The target is lysozyme from Roseateles aquatilis: MTESPDPDVAERNVAAFLMMIRTAEGTAGPNGYRTMFGGRLFDSYADHPRQAKQFTNGAGQRLWTSAAGAYQFMAVSPIPGGSTRVNTWDRLQSKLGLPDFSPESQDAAAVELIREAGALGDVRAGRFDEAVAKVKSIWASMPGAGYAQPEKRLESLRLAFLNAGGSLA

The starting design is an 81-residue minibinder: MRLTPEQREAVLNVLRDLREYADDEKRPEIDRLIERLERPEDDEDLFRRIEKVLKAFGKEAEGSFKFASAQAIIEEMLEAQ

The predicted pose of the binder on its target:
Amino acid sequence: MTESPDPDVAERNVAAFLMMIRTAEGTAGPNGYRTMFGGRLFDSYADHPRQAKQFTNGAGQRLWTSAAGAYQFMAVSPIPGGSTRVNTWDRLQSKLGLPDFSPESQDAAAVELIREAGALGDVRAGRFDEAVAKVKSIWASMPGAGYAQPEKRLESLRLAFLNAGGSLA
Amino acid sequence: MRLTPEQREAVLNVLRDLREYADDEKRPEIDRLIERLERPEDDEDLFRRIEKVLKAFGKEAEGSFKFASAQAIIEEMLEAQ
Repeated sequence: MTESPDPDVAERNVAAFLMMIRTAEGTAGPNGYRTMFGGRLFDSYADHPRQAKQFTNGAGQRLWTSAAGAYQFMAVSPIPGGSTRVNTWDRLQSKLGLPDFSPESQDAAAVELIREAGALGDVRAGRFDEAVAKVKSIWASMPGAGYAQPEKRLESLRLAFLNAGGSLA
Repeated sequence: MRLTPEQREAVLNVLRDLREYADDEKRPEIDRLIERLERPEDDEDLFRRIEKVLKAFGKEAEGSFKFASAQAIIEEMLEAQ
């Protein structure tokens, strides 16, 4: 029976998959871990910056987002009259006991999202297409542009994974 | 008003993705905008043209945070003019 991948390969695959996500999200650059929605930077890794920004989505709706860091995590953040409601960061921080919003904490939270989606085994084994299918709803990376080409998008993501040191099964 | 390097890369990332899916009528304008953005001599004309391209893909890009982020960046630049 075939079995689990070499632990070193599995670790490199996780790192490569994270870099692929960052590439798709536009946070692969040197300041990606400090990026807030709108390309703004925050200064301290002590906590999620919790700075919500209002924007207009593609359907014309005015929405609030607190997305920050390499994986654009949202956290409950103050807004006029209350707070934002999306709490993905807060939940993962509590679940994992994360002490801060450092790159290491952000990576750990992203890995936990991959695990919760049931994709971590796929990532570690290099089953790239299966892993992407399971996590694609978590990180919407490329607009459909009216010419939906999922195989072309998948190919581009696979190349980013390989370029980051990943090994396919 | 100029884009920061992070804002520039965010907008470029989206335009490059859109270029790949754009039809023959829109692709040349996207190529010109990418070329202008790679030279950091930002002006209101550049931002208005980018805004127009992003609006043309707004419905198809619904739900994409990086697309919405690029729109917010451009909106902020235009408000600063």

The site includes strands bearing target Phe37, Leu41 and Phe55, along with nearby loops and helices. The binder meets it mainly with helices 1 and 4. All structures here are models, and all outcomes are predicted from them rather than measured.

What does Ala72→Asp do in binder helix 4?

Prediction: It is neutral, so the starting design remains the baseline, the best so far. Alanine only grazes target Phe37 and Lys53, while aspartate rests against the ring and forms a salt bridge with the lysine. The cost of partly burying a charge may cancel that gain.

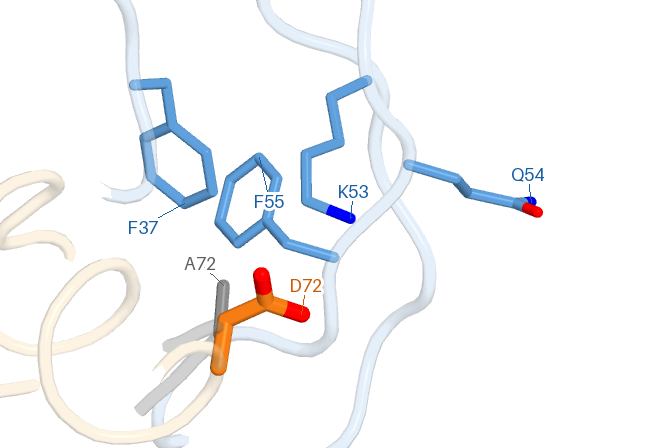
Ala72→Asp, with the old side chain gray, the new one orange, and target Phe37, Lys53, Gln54 and Phe55 blue. In every panel, a dashed line is a polar contact in that particular model; the discussion ignores those that don't recur across predictions.

How does Glu60→Asn fare in helix 3?

Prediction: It scores about level with the baseline and is not kept. Either side chain merely brushes target Gly146, so the charge seems to matter little.

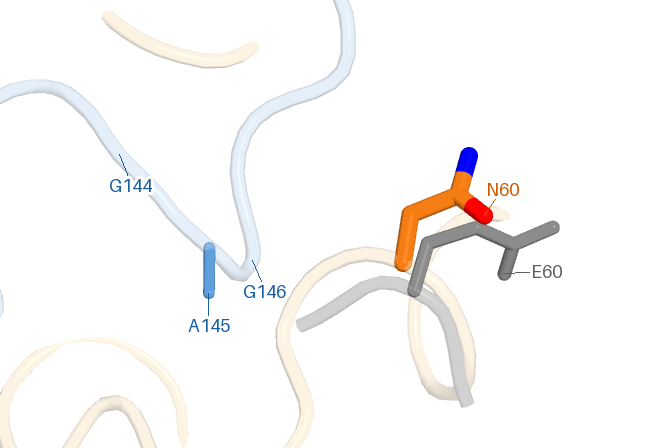
Glu60→Asn beside target Gly144, Ala145 and Gly146.

What about Lys66→Thr/Glu76→Gln in helix 4?

Prediction: The pair is deleterious and is dropped. Binder Lys66 hydrogen-bonds to the backbone of target Ala24 and lies against Glu25 and Ser141, whereas binder Glu76 hardly reaches target Lys53. The variant cannot be placed reliably, leaving its contacts unknown and neither mutation singled out.

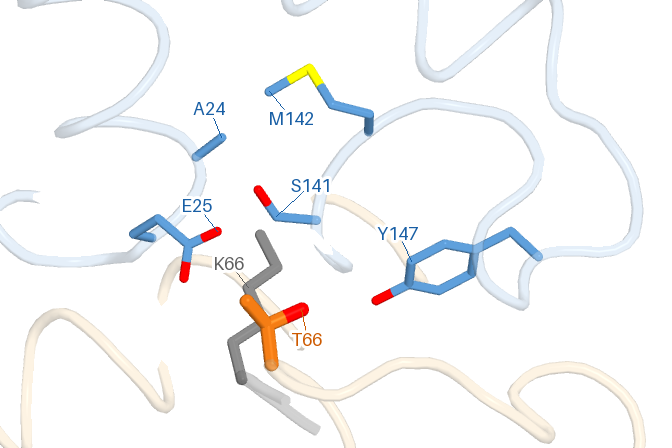
Lys66→Thr with target Ala24, Glu25 and Ser141.

What follows from Gly63→Lys, in the loop before helix 4?

Prediction: The variant is superior by the score and becomes the baseline. Glycine skims target Ala140, and lysine finds no lasting partner. The binder shifts, however: its Glu76 gains a salt bridge to target Arg40 and its Phe65 meets target Thr65, while its Tyr21 leaves target Gln149. Replacing a flexible glycine may act indirectly, through the loop's shape.

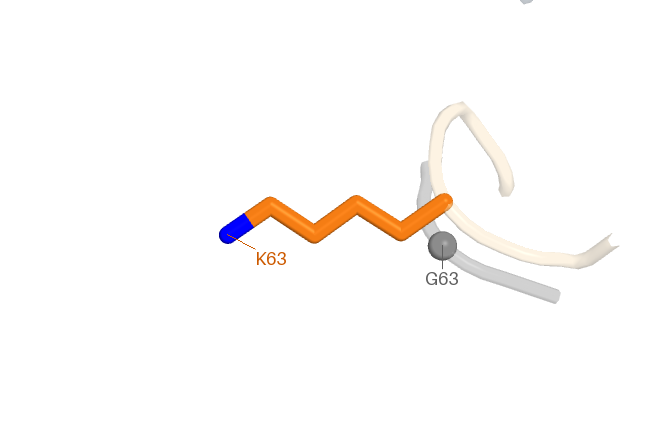
Gly63→Lys, with no target residue near enough to draw.

How does Ala72→Phe compare?

Prediction: It is beneficial and is carried forward. Alanine now contacts target Phe37, but phenylalanine reaches Lys53 too. A large ring plausibly suits both the aromatic neighbor and the lysine's hydrocarbon stem.

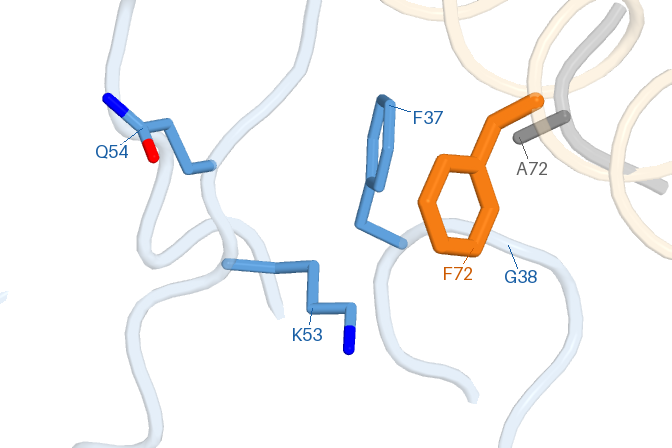
Ala72→Phe with target Phe37, Gly38 and Lys53.

What happens with Phe65→Ile/Ser69→His in helix 4?

Prediction: This variant is expected to bind more weakly, so the baseline stands. Isoleucine keeps target Phe55 but trades Thr65 and Met74 for Phe37. Histidine retains serine's hydrogen bond to the target backbone at Gly38 and adds one at Gly39, while binder Tyr21 loses its bond to target Ala148. New local bonds evidently need not improve the whole interface.

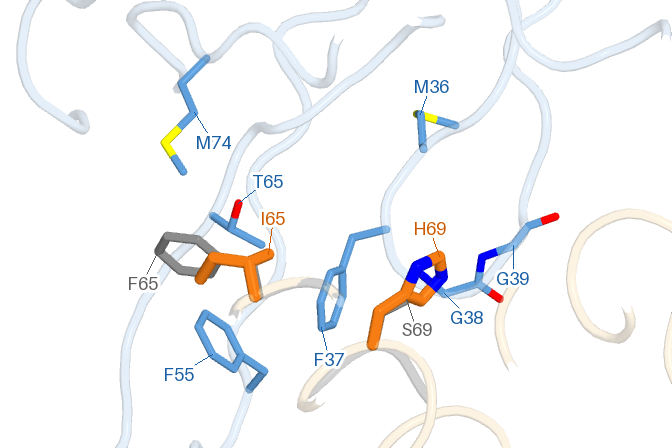
Phe65→Ile/Ser69→His among target Phe37, Gly38, Gly39, Phe55 and Met74.

What is the effect of Glu6→Trp/Phe72→Glu?

Prediction: It is strongly deleterious, and neither mutation stays. In helix 1, tryptophan spreads across target Asn31, Gly32, Thr35, Gly39 and Leu41 but lacks glutamate's hydrogen bond to Asn31. At binder position 72, glutamate keeps target Lys53 and loses Phe37. Either loss could contribute.

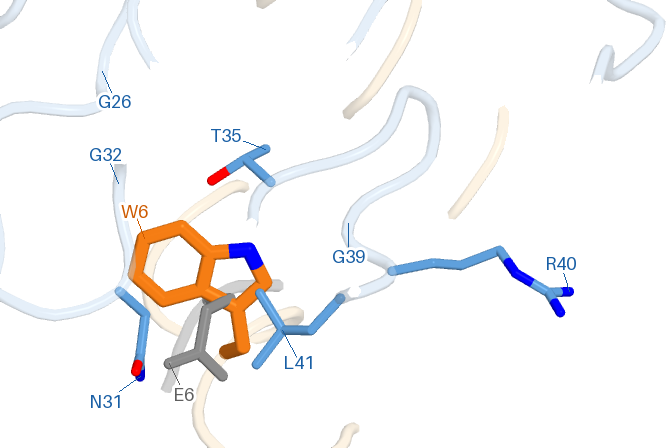
Glu6→Trp with target Asn31, Thr35 and Leu41.

Where does Ala10→Ile/Glu62→Thr lead?

Prediction: It stabilizes the modeled complex and becomes the baseline. In helix 1, isoleucine lightly touches target Gly26, Thr35 and Gly39, where alanine has no stable contact. In the loop, threonine exchanges glutamate's packing against target Gly58 for glancing contacts along Asn57 to Ala59. Binder Gln7 also gains a hydrogen bond to the backbone of target Gly38, so the benefit may be partly indirect.

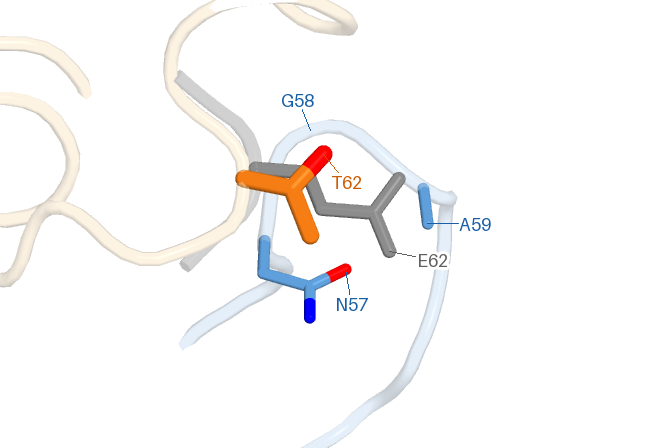
Glu62→Thr beside target Asn57, Gly58 and Ala59.

What comes of Glu20→Asp/Phe65→Gly/Phe67→Leu?

Prediction: The combination is inferior by the score and is set aside. Binder position 20 stays peripheral. Glycine gives up packing with target Phe55, Thr65 and Met74, and target Tyr147 loses its contacts with binder positions 17, 18 and 67. Lost packing or a helix loosened by glycine could be responsible.

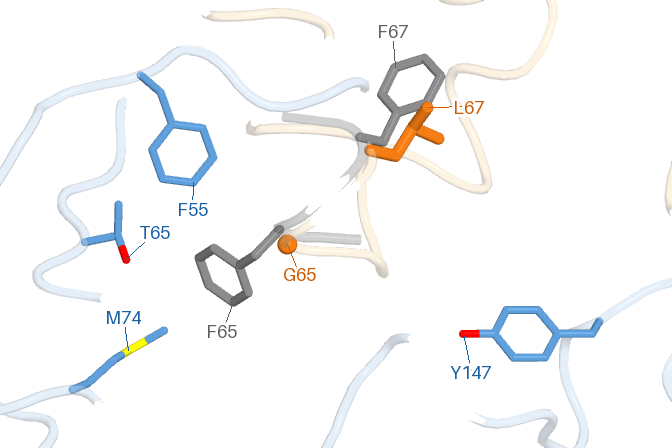
Phe65→Gly/Phe67→Leu with target Phe55, Thr65, Met74 and Tyr147.

What does Phe72→Ala do on its own?

Prediction: Binding is expected to be much weaker, and phenylalanine stays. The ring lies against target Phe37, Gly38 and Lys53, whereas alanine scarcely reaches Phe37. Binder Asp17 and Leu18 also lose hold of target Tyr147. This reversal supports a role for the ring as an anchor.

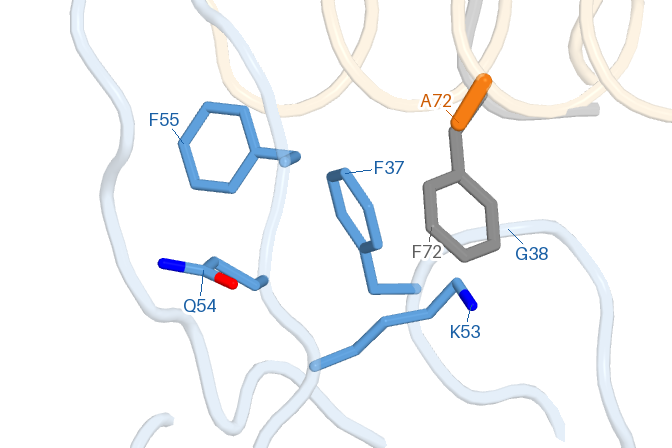
Phe72→Ala with target Phe37, Gly38 and Lys53.

How does the complex respond to Val14→Ala/Tyr21→Arg/Glu76→Asp?

Prediction: It is greatly destabilized in the model, and the baseline holds. Alanine loses valine's faint contact with target Tyr147. Arginine hydrogen-bonds to target Ala140 and Tyr147 but abandons tyrosine's packing against Ala148 and Gln149. Aspartate loses the salt bridge to target Arg40, probably because it is shorter. These effects cannot be separated.

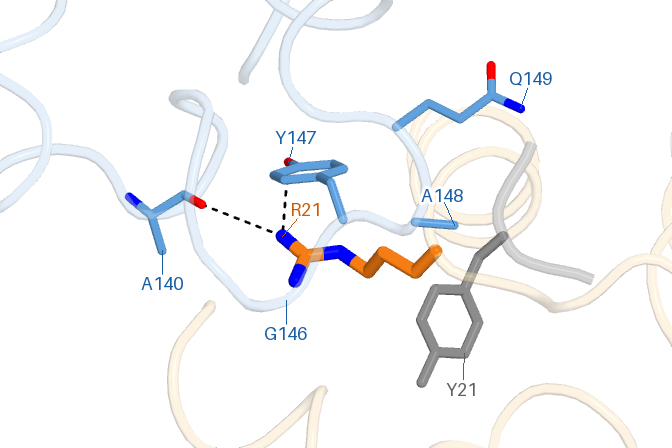
Tyr21→Arg with target Ala140, Tyr147, Ala148 and Gln149.

And Leu18→Asp/Glu60→Asp/Phe65→Ile?

Prediction: Together they are neutral and are not adopted. Both aspartates lose their predecessors' contact with target Tyr147. Isoleucine keeps target Phe55, Thr65 and Met74 and adds Phe37, while binder Lys66 gains a hydrogen bond to target Ser141. Gains may offset losses, or these Tyr147 contacts may matter little.

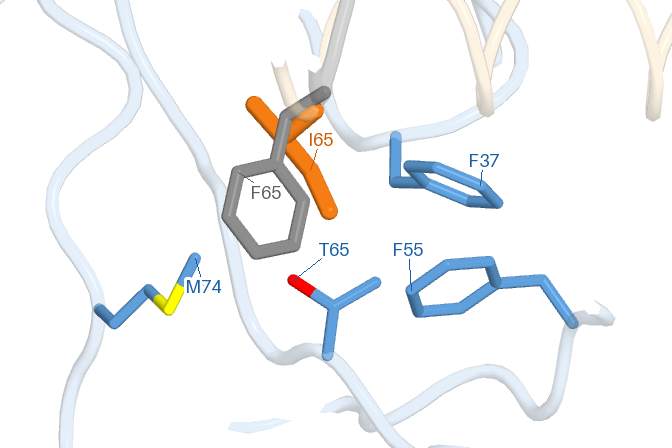
Phe65→Ile among target Phe37, Phe55, Thr65 and Met74.

What results from Asn13→Ser/Phe65→Asp/Ala68→Asn?

Prediction: The variant is expected to bind more tightly and becomes the baseline. Serine loses asparagine's hydrogen bond to the backbone of target Thr23, aspartate sheds most of the ring's contacts, and binder Asn68 sits against target Phe37 and Phe55 as alanine does. These local contacts do not explain the gain. It may arise along helix 1, where binder Glu6 adds contact with target Gly39, and binder Glu9 meets target Thr27 and hydrogen-bonds to the Ala28 backbone.

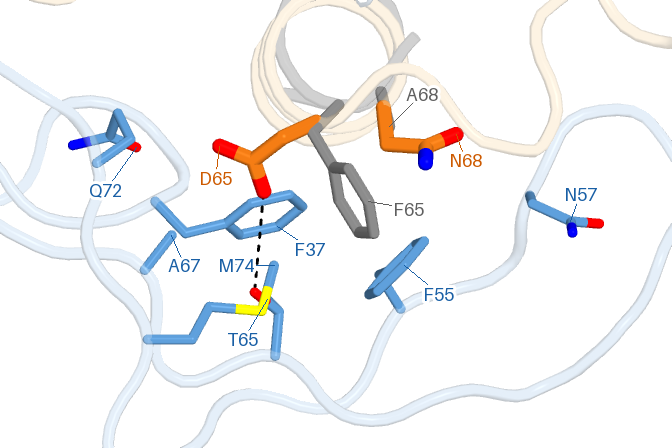
Phe65→Asp/Ala68→Asn with target Phe37, Phe55, Ala67 and Met74.

How does Asp17→Asn fare in helix 1?

Prediction: It is far inferior by the score, so aspartate stays. Both residues only graze target Arg153, asparagine also brushes target Tyr147, and binder Glu6 loses contact with target Gly39. Such small changes hardly explain the drop, though removing the charge may forfeit a longer-range attraction to the arginine.

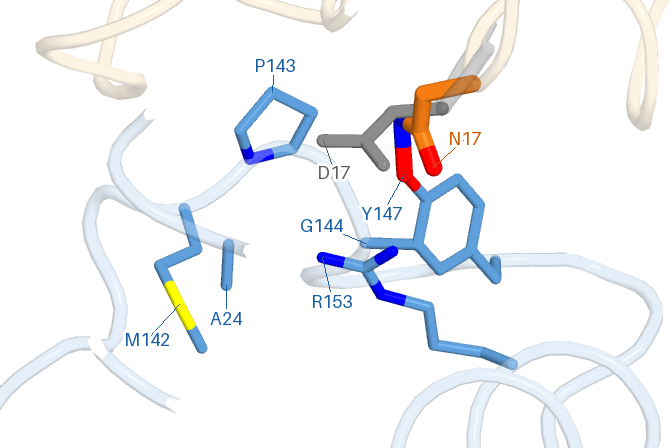
Asp17→Asn near target Ala24, Tyr147 and Arg153.

What happens with Leu18→Gln/Ile73→Val?

Prediction: The pair is deleterious and is not kept. Neither residue at binder position 18 holds a target contact, and valine meets target Gly38 as isoleucine does. Elsewhere, binder Glu9 and Thr62 lose packing against target Thr27 and Asn57, respectively. Less hydrophobic bulk may alter how the binder's own helices fit together.

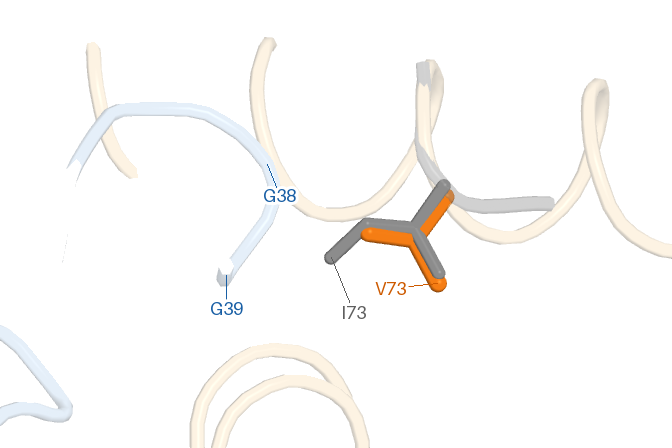
Ile73→Val beside target Gly38 and Gly39.

The best design overall carries Ala10→Ile/Asn13→Ser/Glu62→Thr/Gly63→Lys/Phe65→Asp/Ala68→Asn/Ala72→Phe. It is far superior to the start by the score, and its interface is predicted with confidence.

Its sequence is: MRLTPEQREIVLSVLRDLREYADDEKRPEIDRLIERLERPEDDEDLFRRIEKVLKAFGKEATKSDKFNSAQFIIEEMLEAQ

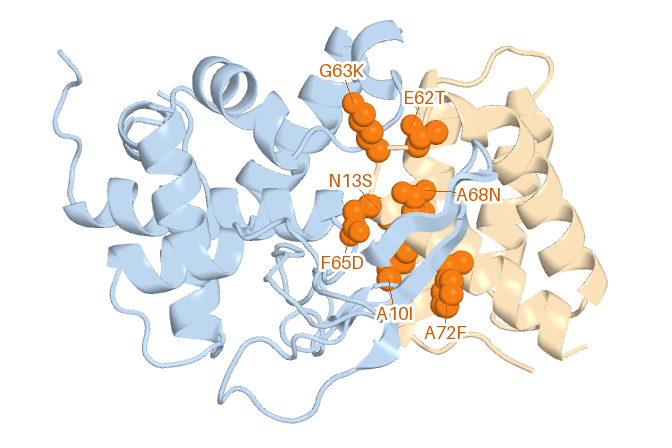
The final complex, with the target pale blue, the binder pale orange and the mutated side chains as orange spheres.

What does this target want from a binder?

The predictions most clearly favor a large aromatic side chain at binder position 72, against target Phe37 and Lys53, and aspartate over asparagine at binder position 17, near target Arg153. They also prefer lysine to glycine at loop position 63. Single mutations support each choice.

Other preferences rest on modeled contacts and combined mutations. In helix 4, binder Lys66 and the small Ser69 hydrogen-bond to the target backbone, binder Asn68 and Ile73 supply packing, and the long acidic Glu76 reaches target Arg40. In helix 1, binder Glu6 and Glu9 hydrogen-bond to the target loop from Ala28 to Asn31, and the binder's Tyr21 ring rests on target Ala148. Binder position 65 need not be aromatic.

The predictions disfavor shrinking binder Phe72 to alanine or neutralizing Asp17. With less certainty, they also argue against shortening binder Lys66 or Glu76, enlarging Ser69, replacing Glu6 or Tyr21, and putting glycine at position 65.